Binding a loop-rich site on an Aeromonas glycosyltransferase with a nanobody

The chemical problem at this site is that oily side chains, charged groups and exposed backbone lie side by side on a surface made almost entirely of loops. A binder has to cover the hydrophobic parts while finding partners for the polar groups it buries. The target is a glycosyltransferase family 25 protein from Aeromonas, and the binder is a 126-residue nanobody.

Target sequence: MLPIYVVSMKNSVERRESISSQLRFMGLDFCFFDAINGYEVPSSLQKDVDNSQATAIWGKPLTPGEIGCALSHIEIYKKMVKENIPRCIIIEDDARLHIHFRRIIENIISHNHSDIVFLHHGKAKKWPFSKPLPEGYHLANYIKPSKQSKRAIFSTAAYMITLRGANTLIKHGIPVRMPADFLSGRPQLHHLRCSGVEPCCVDSGWFDTTIYGR

Starting nanobody: QVQLQESGGGLVMTGGSLRLSCAVSGRISDIDKIAWFRQAPGKEREFVSGMRWSSGLSYSADSVKDRFTISRDKTKNTVYLQMNSLKPEDTAVYYCAAKPGLGNRGALNPRAYGYWGQGTQVTVSS

Modelled complex:
Amino acid sequence: MLPIYVVSMKNSVERRESISSQLRFMGLDFCFFDAINGYEVPSSLQKDVDNSQATAIWGKPLTPGEIGCALSHIEIYKKMVKENIPRCIIIEDDARLHIHFRRIIENIISHNHSDIVFLHHGKAKKWPFSKPLPEGYHLANYIKPSKQSKRAIFSTAAYMITLRGANTLIKHGIPVRMPADFLSGRPQLHHLRCSGVEPCCVDSGWFDTTIYGR
Amino acid sequence: QVQLQESGGGLVMTGGSLRLSCAVSGRISDIDKIAWFRQAPGKEREFVSGMRWSSGLSYSADSVKDRFTISRDKTKNTVYLQMNSLKPEDTAVYYCAAKPGLGNRGALNPRAYGYWGQGTQVTVSS
């Protein structure tokens, strides 16, 4: 089984309990990653943010929540590179996992080599062919939009990523100047192979937004 | 453009069962989540059970998760709430609500929902 990292604010006790009980019920080991508070970015990471460039691109600066989310995912990518982790699963703490989540992800791990596999997503465009997964799910390959497209696959709530994916997203994601899913969800930007589980095997958006400001 | 119509409420004895229905019409493709809320006299509207429309993945409040089941029939565009082992504390007006995908408010928050049904009364007698 792959390493599982759960992105969560250190003080989010209810959220941490919710995702912990789901993962433990399925017999899945995981580690919490303490999410970066975008209102209190550590001094060592402040140089990794460029809100002037964000304003030039989007017409407005990123919110503190957007900064915190983007930095948190990038710090996991840096961890993968530093520790030579070949692949991992990243989940945000408001996730609801399908009861067959373990069977679905084990099948993907055994048969799929995409750089990013979205377990929760929206607005993805897919090729017509898809590969069957357990429990009536399918794995779809996603189409790369044109270079000028503003389309992004939502969200960062749950996905698998390879070490190659992590290296590439670091290259494109520092300095932070875009929301986290505008980095991971734009194959027209990073050119990584992207697939996703159809329908989603993870849901999110049950709790109010805490640090991400979306 | 989304309309919701509840039915199936009524009077039932403690320990009994009811099944609520919510007929959904209009621009159903715009819906992210559909959920049941309830409001007892003198209390705030509270989340009961909900689902992501596209996948059927569900979430239920702790007070009902072992007794209530949410489901859907996509061919009839209808959401159901099966309520078993009913208690007097379940007495309330039950509302079906729909929310779009984005925003800062999560789906447990009734303020996240833009479309509401008229409500159906459930009364559990001791």

All structures and effects on binding here are computed, resting on a prediction model's assessment of the interface rather than on measurement. Numbering is sequential along each chain and follows no antibody scheme. Every mutation is in the nanobody, and each mutant is compared with the parent sequence, meaning the best design so far.

1. Leu57His/Gly103Asp changes a CDR2 leucine that rests against target His98, Cys201, Val202 and Asp203, along with a CDR3 glycine that has no lasting contact. The pair is predicted to destabilize the complex and is dropped. No reliable binding mode emerges. Histidine may be too polar for the leucine's place, but its effect cannot be separated from that of the aspartate.

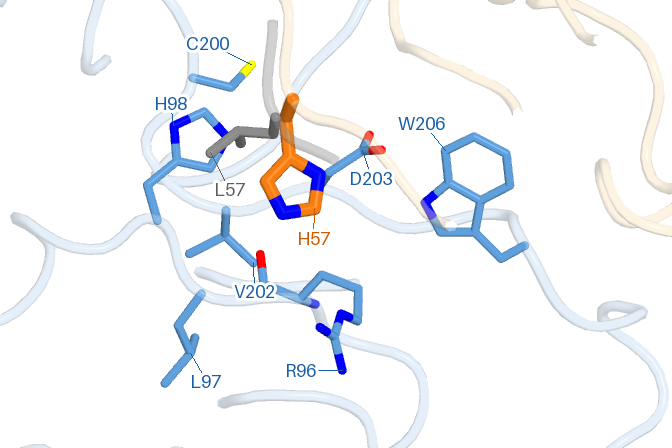
Leu57His, with the old side chain gray, the new one orange and target residues, including His98, Val202 and Asp203, blue. The close-ups each come from a single predicted structure, whose polar contacts are dashed; the description keeps to bonds found in a majority of the models.

2. Leu57Asp changes only that leucine, with the same target neighbors. The modelled interaction gets weaker, so the parent sequence stays. The nanobody's placement is uncertain, but a carboxylate would plausibly be costly to bury beside target Val202 and be repelled by Asp203.

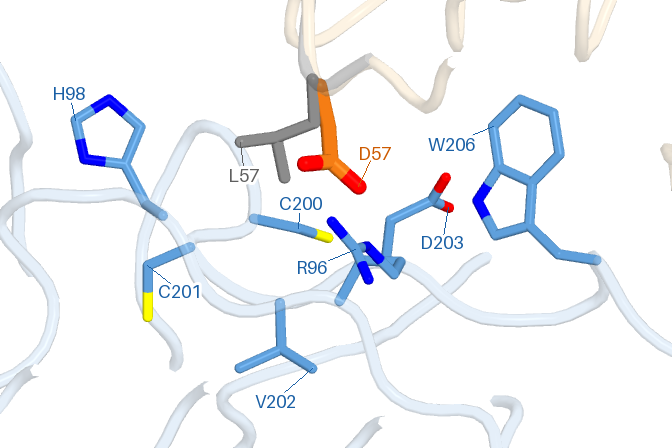
Leu57Asp overlaid on the parent pose, near target His98, Val202 and Asp203.

3. Leu57Arg/Pro110Lys puts positive charges in place of the same packing leucine and a CDR3 proline with no steady target partner. This mutant is predicted to destabilize the complex and is not kept. Without a dependable pose, there is no evidence that arginine pairs with target Asp203, and either mutation could be responsible.

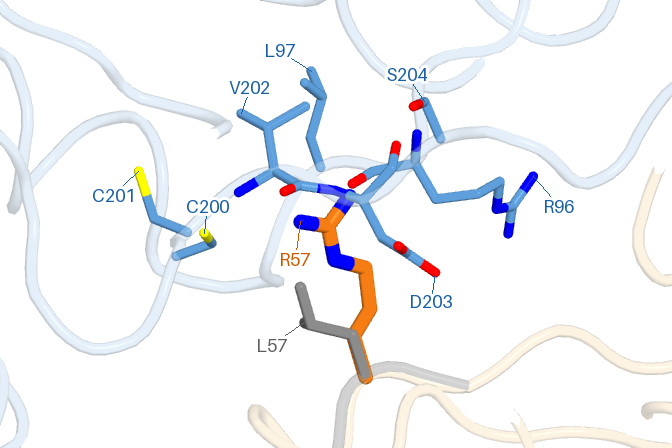
Leu57Arg overlaid on the parent pose, near target Arg96, Val202 and Asp203.

4. Leu57Ile swaps the leucine lying against target His98 and Cys201 through Asp203 for its isomer. The modelled interaction gets much stronger, and this becomes the parent sequence. Ile57 keeps those contacts and adds target Arg96, which also gains a hydrogen bond from the backbone of nanobody Ser58. Branching closer to the backbone probably fits the patch better while keeping it under hydrophobic cover.

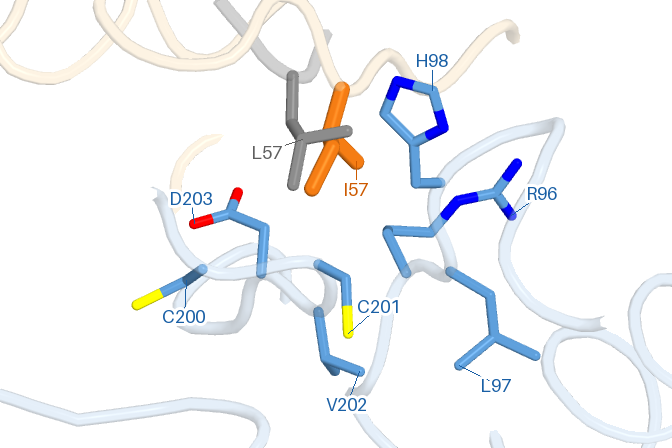
Leu57Ile among target Arg96, His98, Cys201, Val202 and Asp203.

5. Gly106Ile adds a side chain to a CDR3 residue whose backbone hydrogen-bonds to target Asp208. It is predicted to destabilize the complex greatly, and glycine stays. The model cannot settle on a binding mode. The loop may lack room here, or may need backbone angles that only glycine adopts easily.

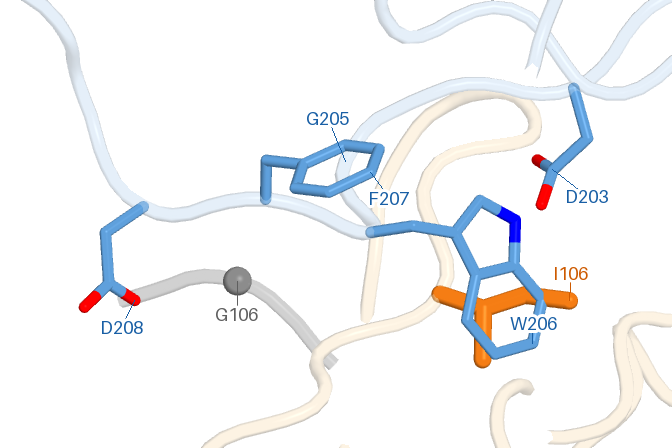
Gly106Ile superimposed on the parent pose, beside target Gly205 through Asp208.

6. Leu108Tyr replaces a CDR3 leucine that nestles against target Trp206 and Phe207 and pairs its backbone with that of Trp206. The modelled interaction becomes far weaker, so leucine is retained. The nanobody docks differently, with Tyr108 against target Phe154 instead. A longer, rigid ring with a polar tip likely fits poorly in the original spot.

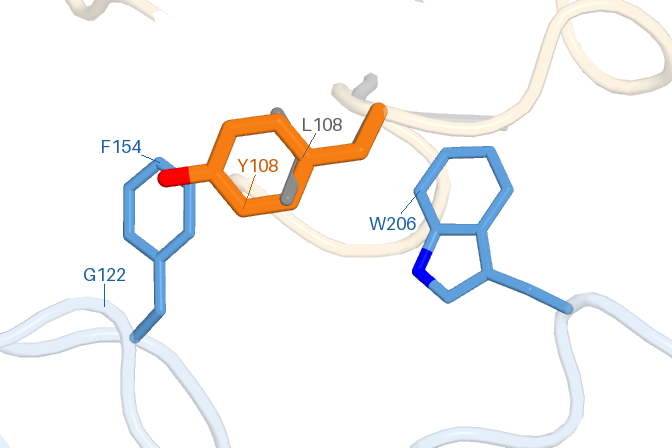
Leu108Tyr with target Gly122, Phe154 and Trp206, the parent nanobody overlaid on the new pose.

7. Arg52Lys/Asn104Lys alters a CDR2 arginine salt-bridged to target Asp203 and a CDR3 asparagine that bonds through its backbone to target Thr209. Together they are predicted to stabilize the complex, and both enter the parent sequence. Lys52 preserves the salt bridge and packing, and Lys104 preserves the backbone bonds. These unchanged contacts do not explain the gain or show which mutation supplies it.

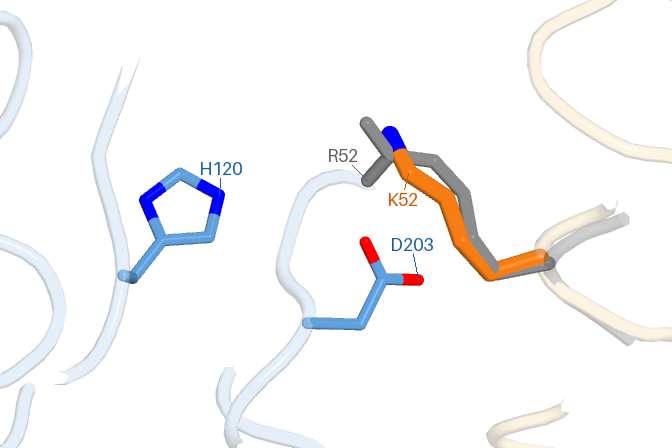
Arg52Lys with target His120 and Asp203.

8. Tyr59Arg replaces a CDR2 ring that lies against target Arg96, Trp206 and Phe207. Predicted stability is essentially unchanged, and the parent sequence keeps tyrosine. Arg59 touches the same residues and adds a hydrogen bond to target Ser18, but brings its positive charge close to Arg96. The new bond and the repulsion may roughly cancel.

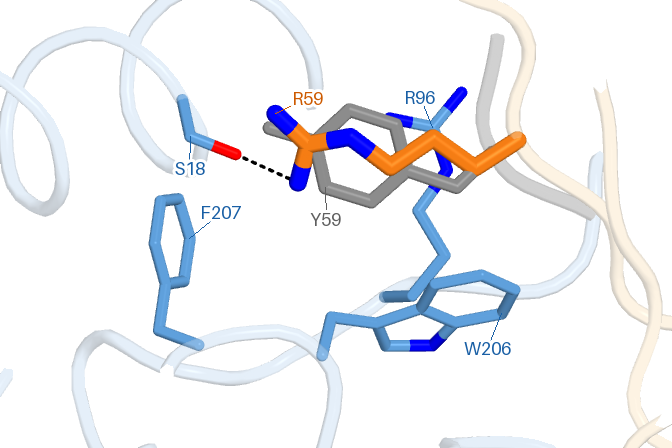
Tyr59Arg with target Ser18, Arg96, Trp206 and Phe207.

9. Ser55Thr adds a methyl group to a CDR2 serine that grazes target His98, Tyr137 and Cys200. The modelled interaction gets stronger, and the mutation is carried forward. Thr55 still makes only light contact, now with Tyr137, Pro199 and Cys200. The methyl may cover a little nonpolar surface or steady the loop, though such faint contacts leave the reason open.

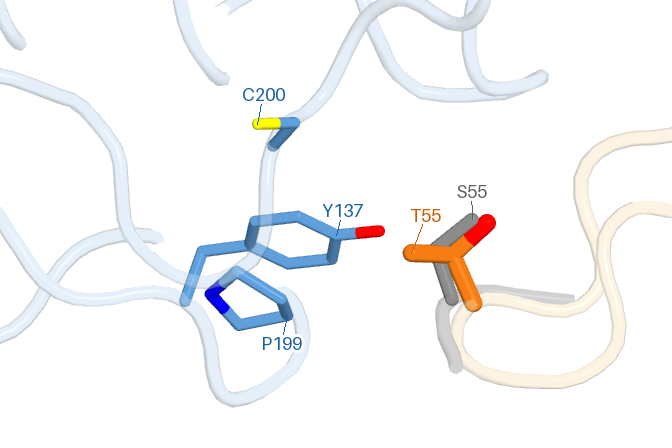
Ser55Thr beside target Tyr137, Pro199 and Cys200.

10. Gly50Leu enlarges a CDR2 residue that only brushes target Trp206. The prediction is a strongly destabilized complex, so the mutation is discarded. No trustworthy pose results. The space over this glycine may be room that the target's tryptophan needs.

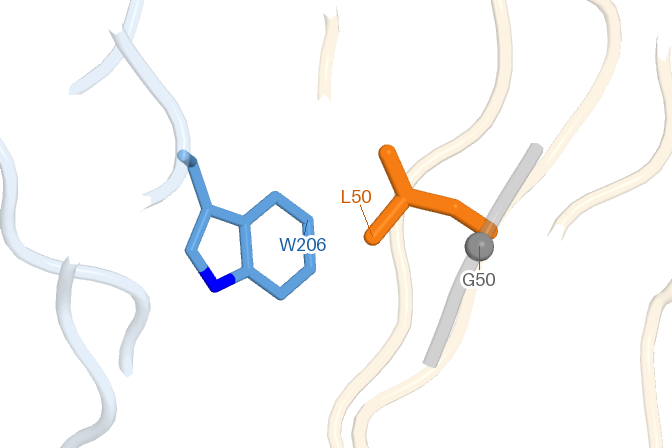
Gly50Leu next to target Trp206.

11. Lys104Gln/Gly106His changes CDR3 residues whose backbones bond to target Thr209 and Asp208, respectively. The modelled interaction gets much weaker, and neither is kept. His106 lies along target Gly205 through Asp208 and hydrogen-bonds to the Phe207 backbone, but Gln104 has no lasting contact and nanobody Asn109 loses its bond to Asp208. The new contacts seem a poor trade for the loop's original hydrogen bonds, although either mutation could contribute.

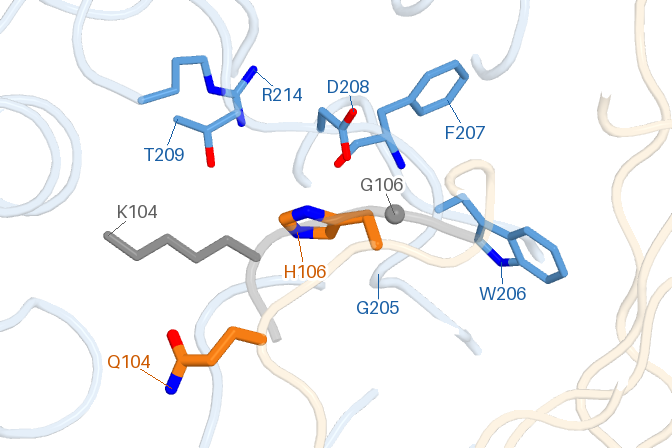
Lys104Gln/Gly106His with target Gly205 through Thr209 and Arg214.

12. Gly50Gln places a polar side chain where glycine lightly touches target Trp206. It is predicted to destabilize the complex severely, leaving the parent sequence as it was. The binding mode is again uncertain. Since oily leucine and polar glutamine fare alike, size is the likelier problem.

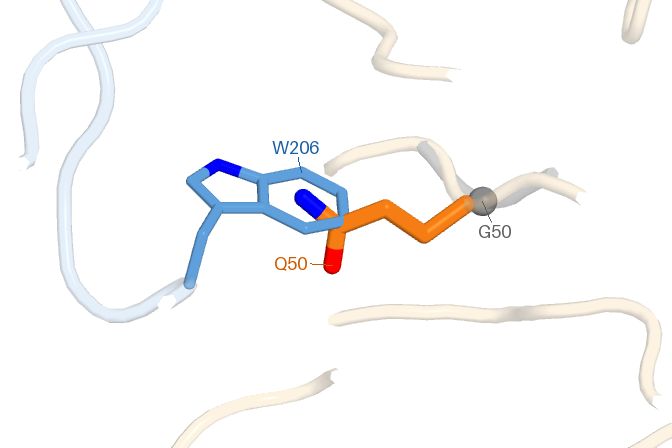
Gly50Gln superimposed on the parent pose, next to target Trp206.

13. Lys52Leu/Gly106Ser replaces the lysine paired with target Asp203 and the glycine bonded to target Asp208. A far weaker modelled interaction follows, and both are dropped. Leu52 touches Asp203 but cannot form a salt bridge, while Ser106 touches Asp208 and bonds to the target Trp206 backbone. Nanobody Ala107 and Leu108 lose their backbone pairing with Trp206, and Leu108 leaves Phe207. New packing by Thr55 on target Pro199 and Ile57 on target Leu97 evidently does not compensate. The lost charge pair and the disturbed CDR3 are both plausible causes.

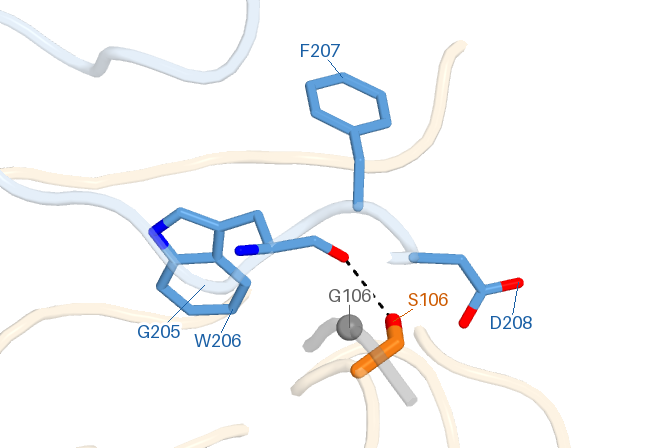
Gly106Ser with target Gly205, Trp206, Phe207 and Asp208.

14. Ser58Thr modifies the CDR2 residue whose backbone bonds to target Arg96. The modelled interaction is about as strong as before, and serine stays. Thr58 makes the same bond, probably because a main-chain contact is little affected by so modest a side-chain change.

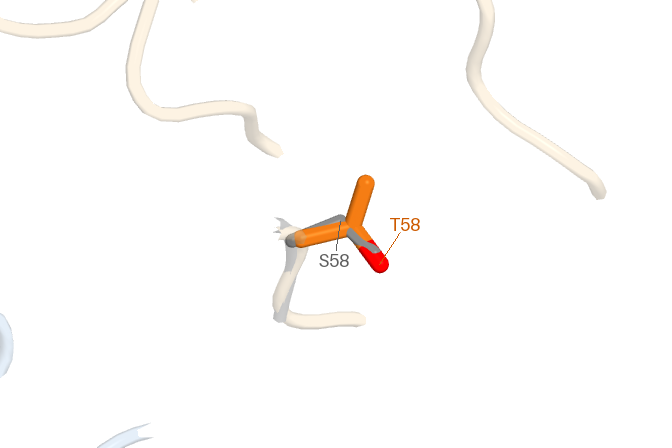
Ser58Thr, with no target residue near enough to be drawn.

15. Gly106Ile is now made in a parent sequence that also carries Lys52, Thr55 and Lys104, where the glycine still bonds to target Asp208. It is predicted to destabilize the complex greatly and is set aside. Once more there is no dependable pose, suggesting a local constraint that the other changes do not relieve.

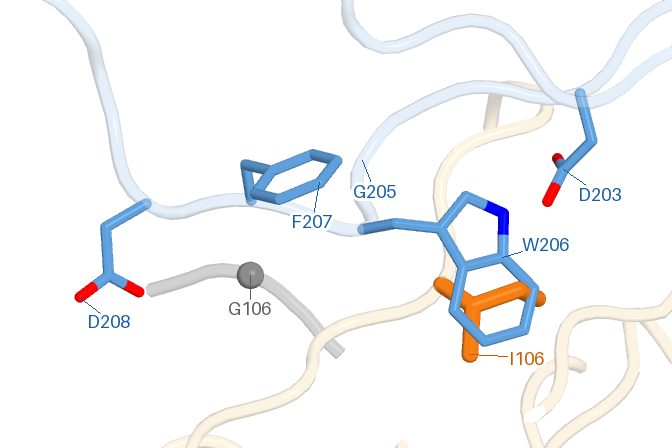
Gly106Ile overlaid on the current parent pose, near target Asp203 and Gly205 through Asp208.

16. Gly106Arg/Leu108Trp changes the glycine bonded to target Asp208 and the leucine resting on target Trp206 and Phe207. The modelled interaction gets much weaker, so the parent sequence stands. The model cannot place the nanobody with confidence. Crowding would fit the single mutants at both positions, but this pair does not reveal each one's share.

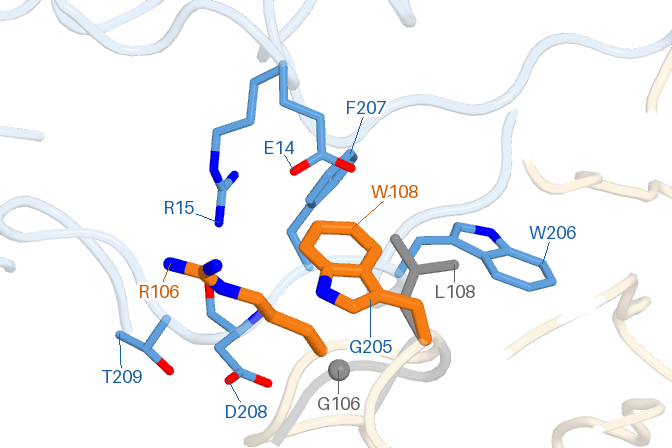
Gly106Arg/Leu108Trp overlaid on the parent pose, with target Glu14, Arg15 and Gly205 through Thr209.

The best design overall is mutant 9, which differs from the start by Arg52Lys/Ser55Thr/Leu57Ile/Asn104Lys. Its interface is confidently modelled, and its predicted interaction is far stronger than that of the starting nanobody.

Final nanobody: QVQLQESGGGLVMTGGSLRLSCAVSGRISDIDKIAWFRQAPGKEREFVSGMKWSTGISYSADSVKDRFTISRDKTKNTVYLQMNSLKPEDTAVYYCAAKPGLGKRGALNPRAYGYWGQGTQVTVSS

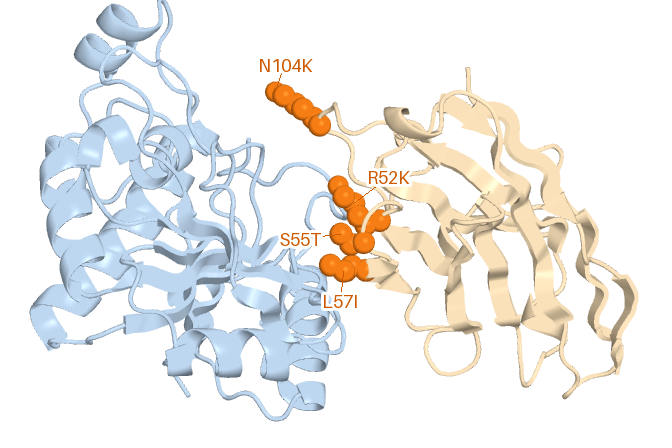
The whole final complex, with the target pale blue, the nanobody pale orange and side chains that differ from the start as orange spheres.

For this target, the predictions favor a binder that surrounds Trp206, here using nanobody Lys33, Phe47, Tyr59, Ala107 and Leu108. CDR3 positions 104 and 106 to 108 hold the target's Gly205 to Thr209 stretch through backbone hydrogen bonds, helped by Asn109. Positive side chains at nanobody positions 33 and 52 pair with target Asp203. Position 57 does best with hydrophobic, beta-branched isoleucine, the clearest single gain, and position 55 prefers threonine to serine. Threonine at 58 and arginine at 59 are tolerated without benefit.

The predictions argue against negative charge at nanobody position 57, an aromatic ring in place of Leu108, and added bulk at Gly50 or Gly106. They also disfavor extra side-chain contacts that come at the cost of the CDR3 backbone pairing.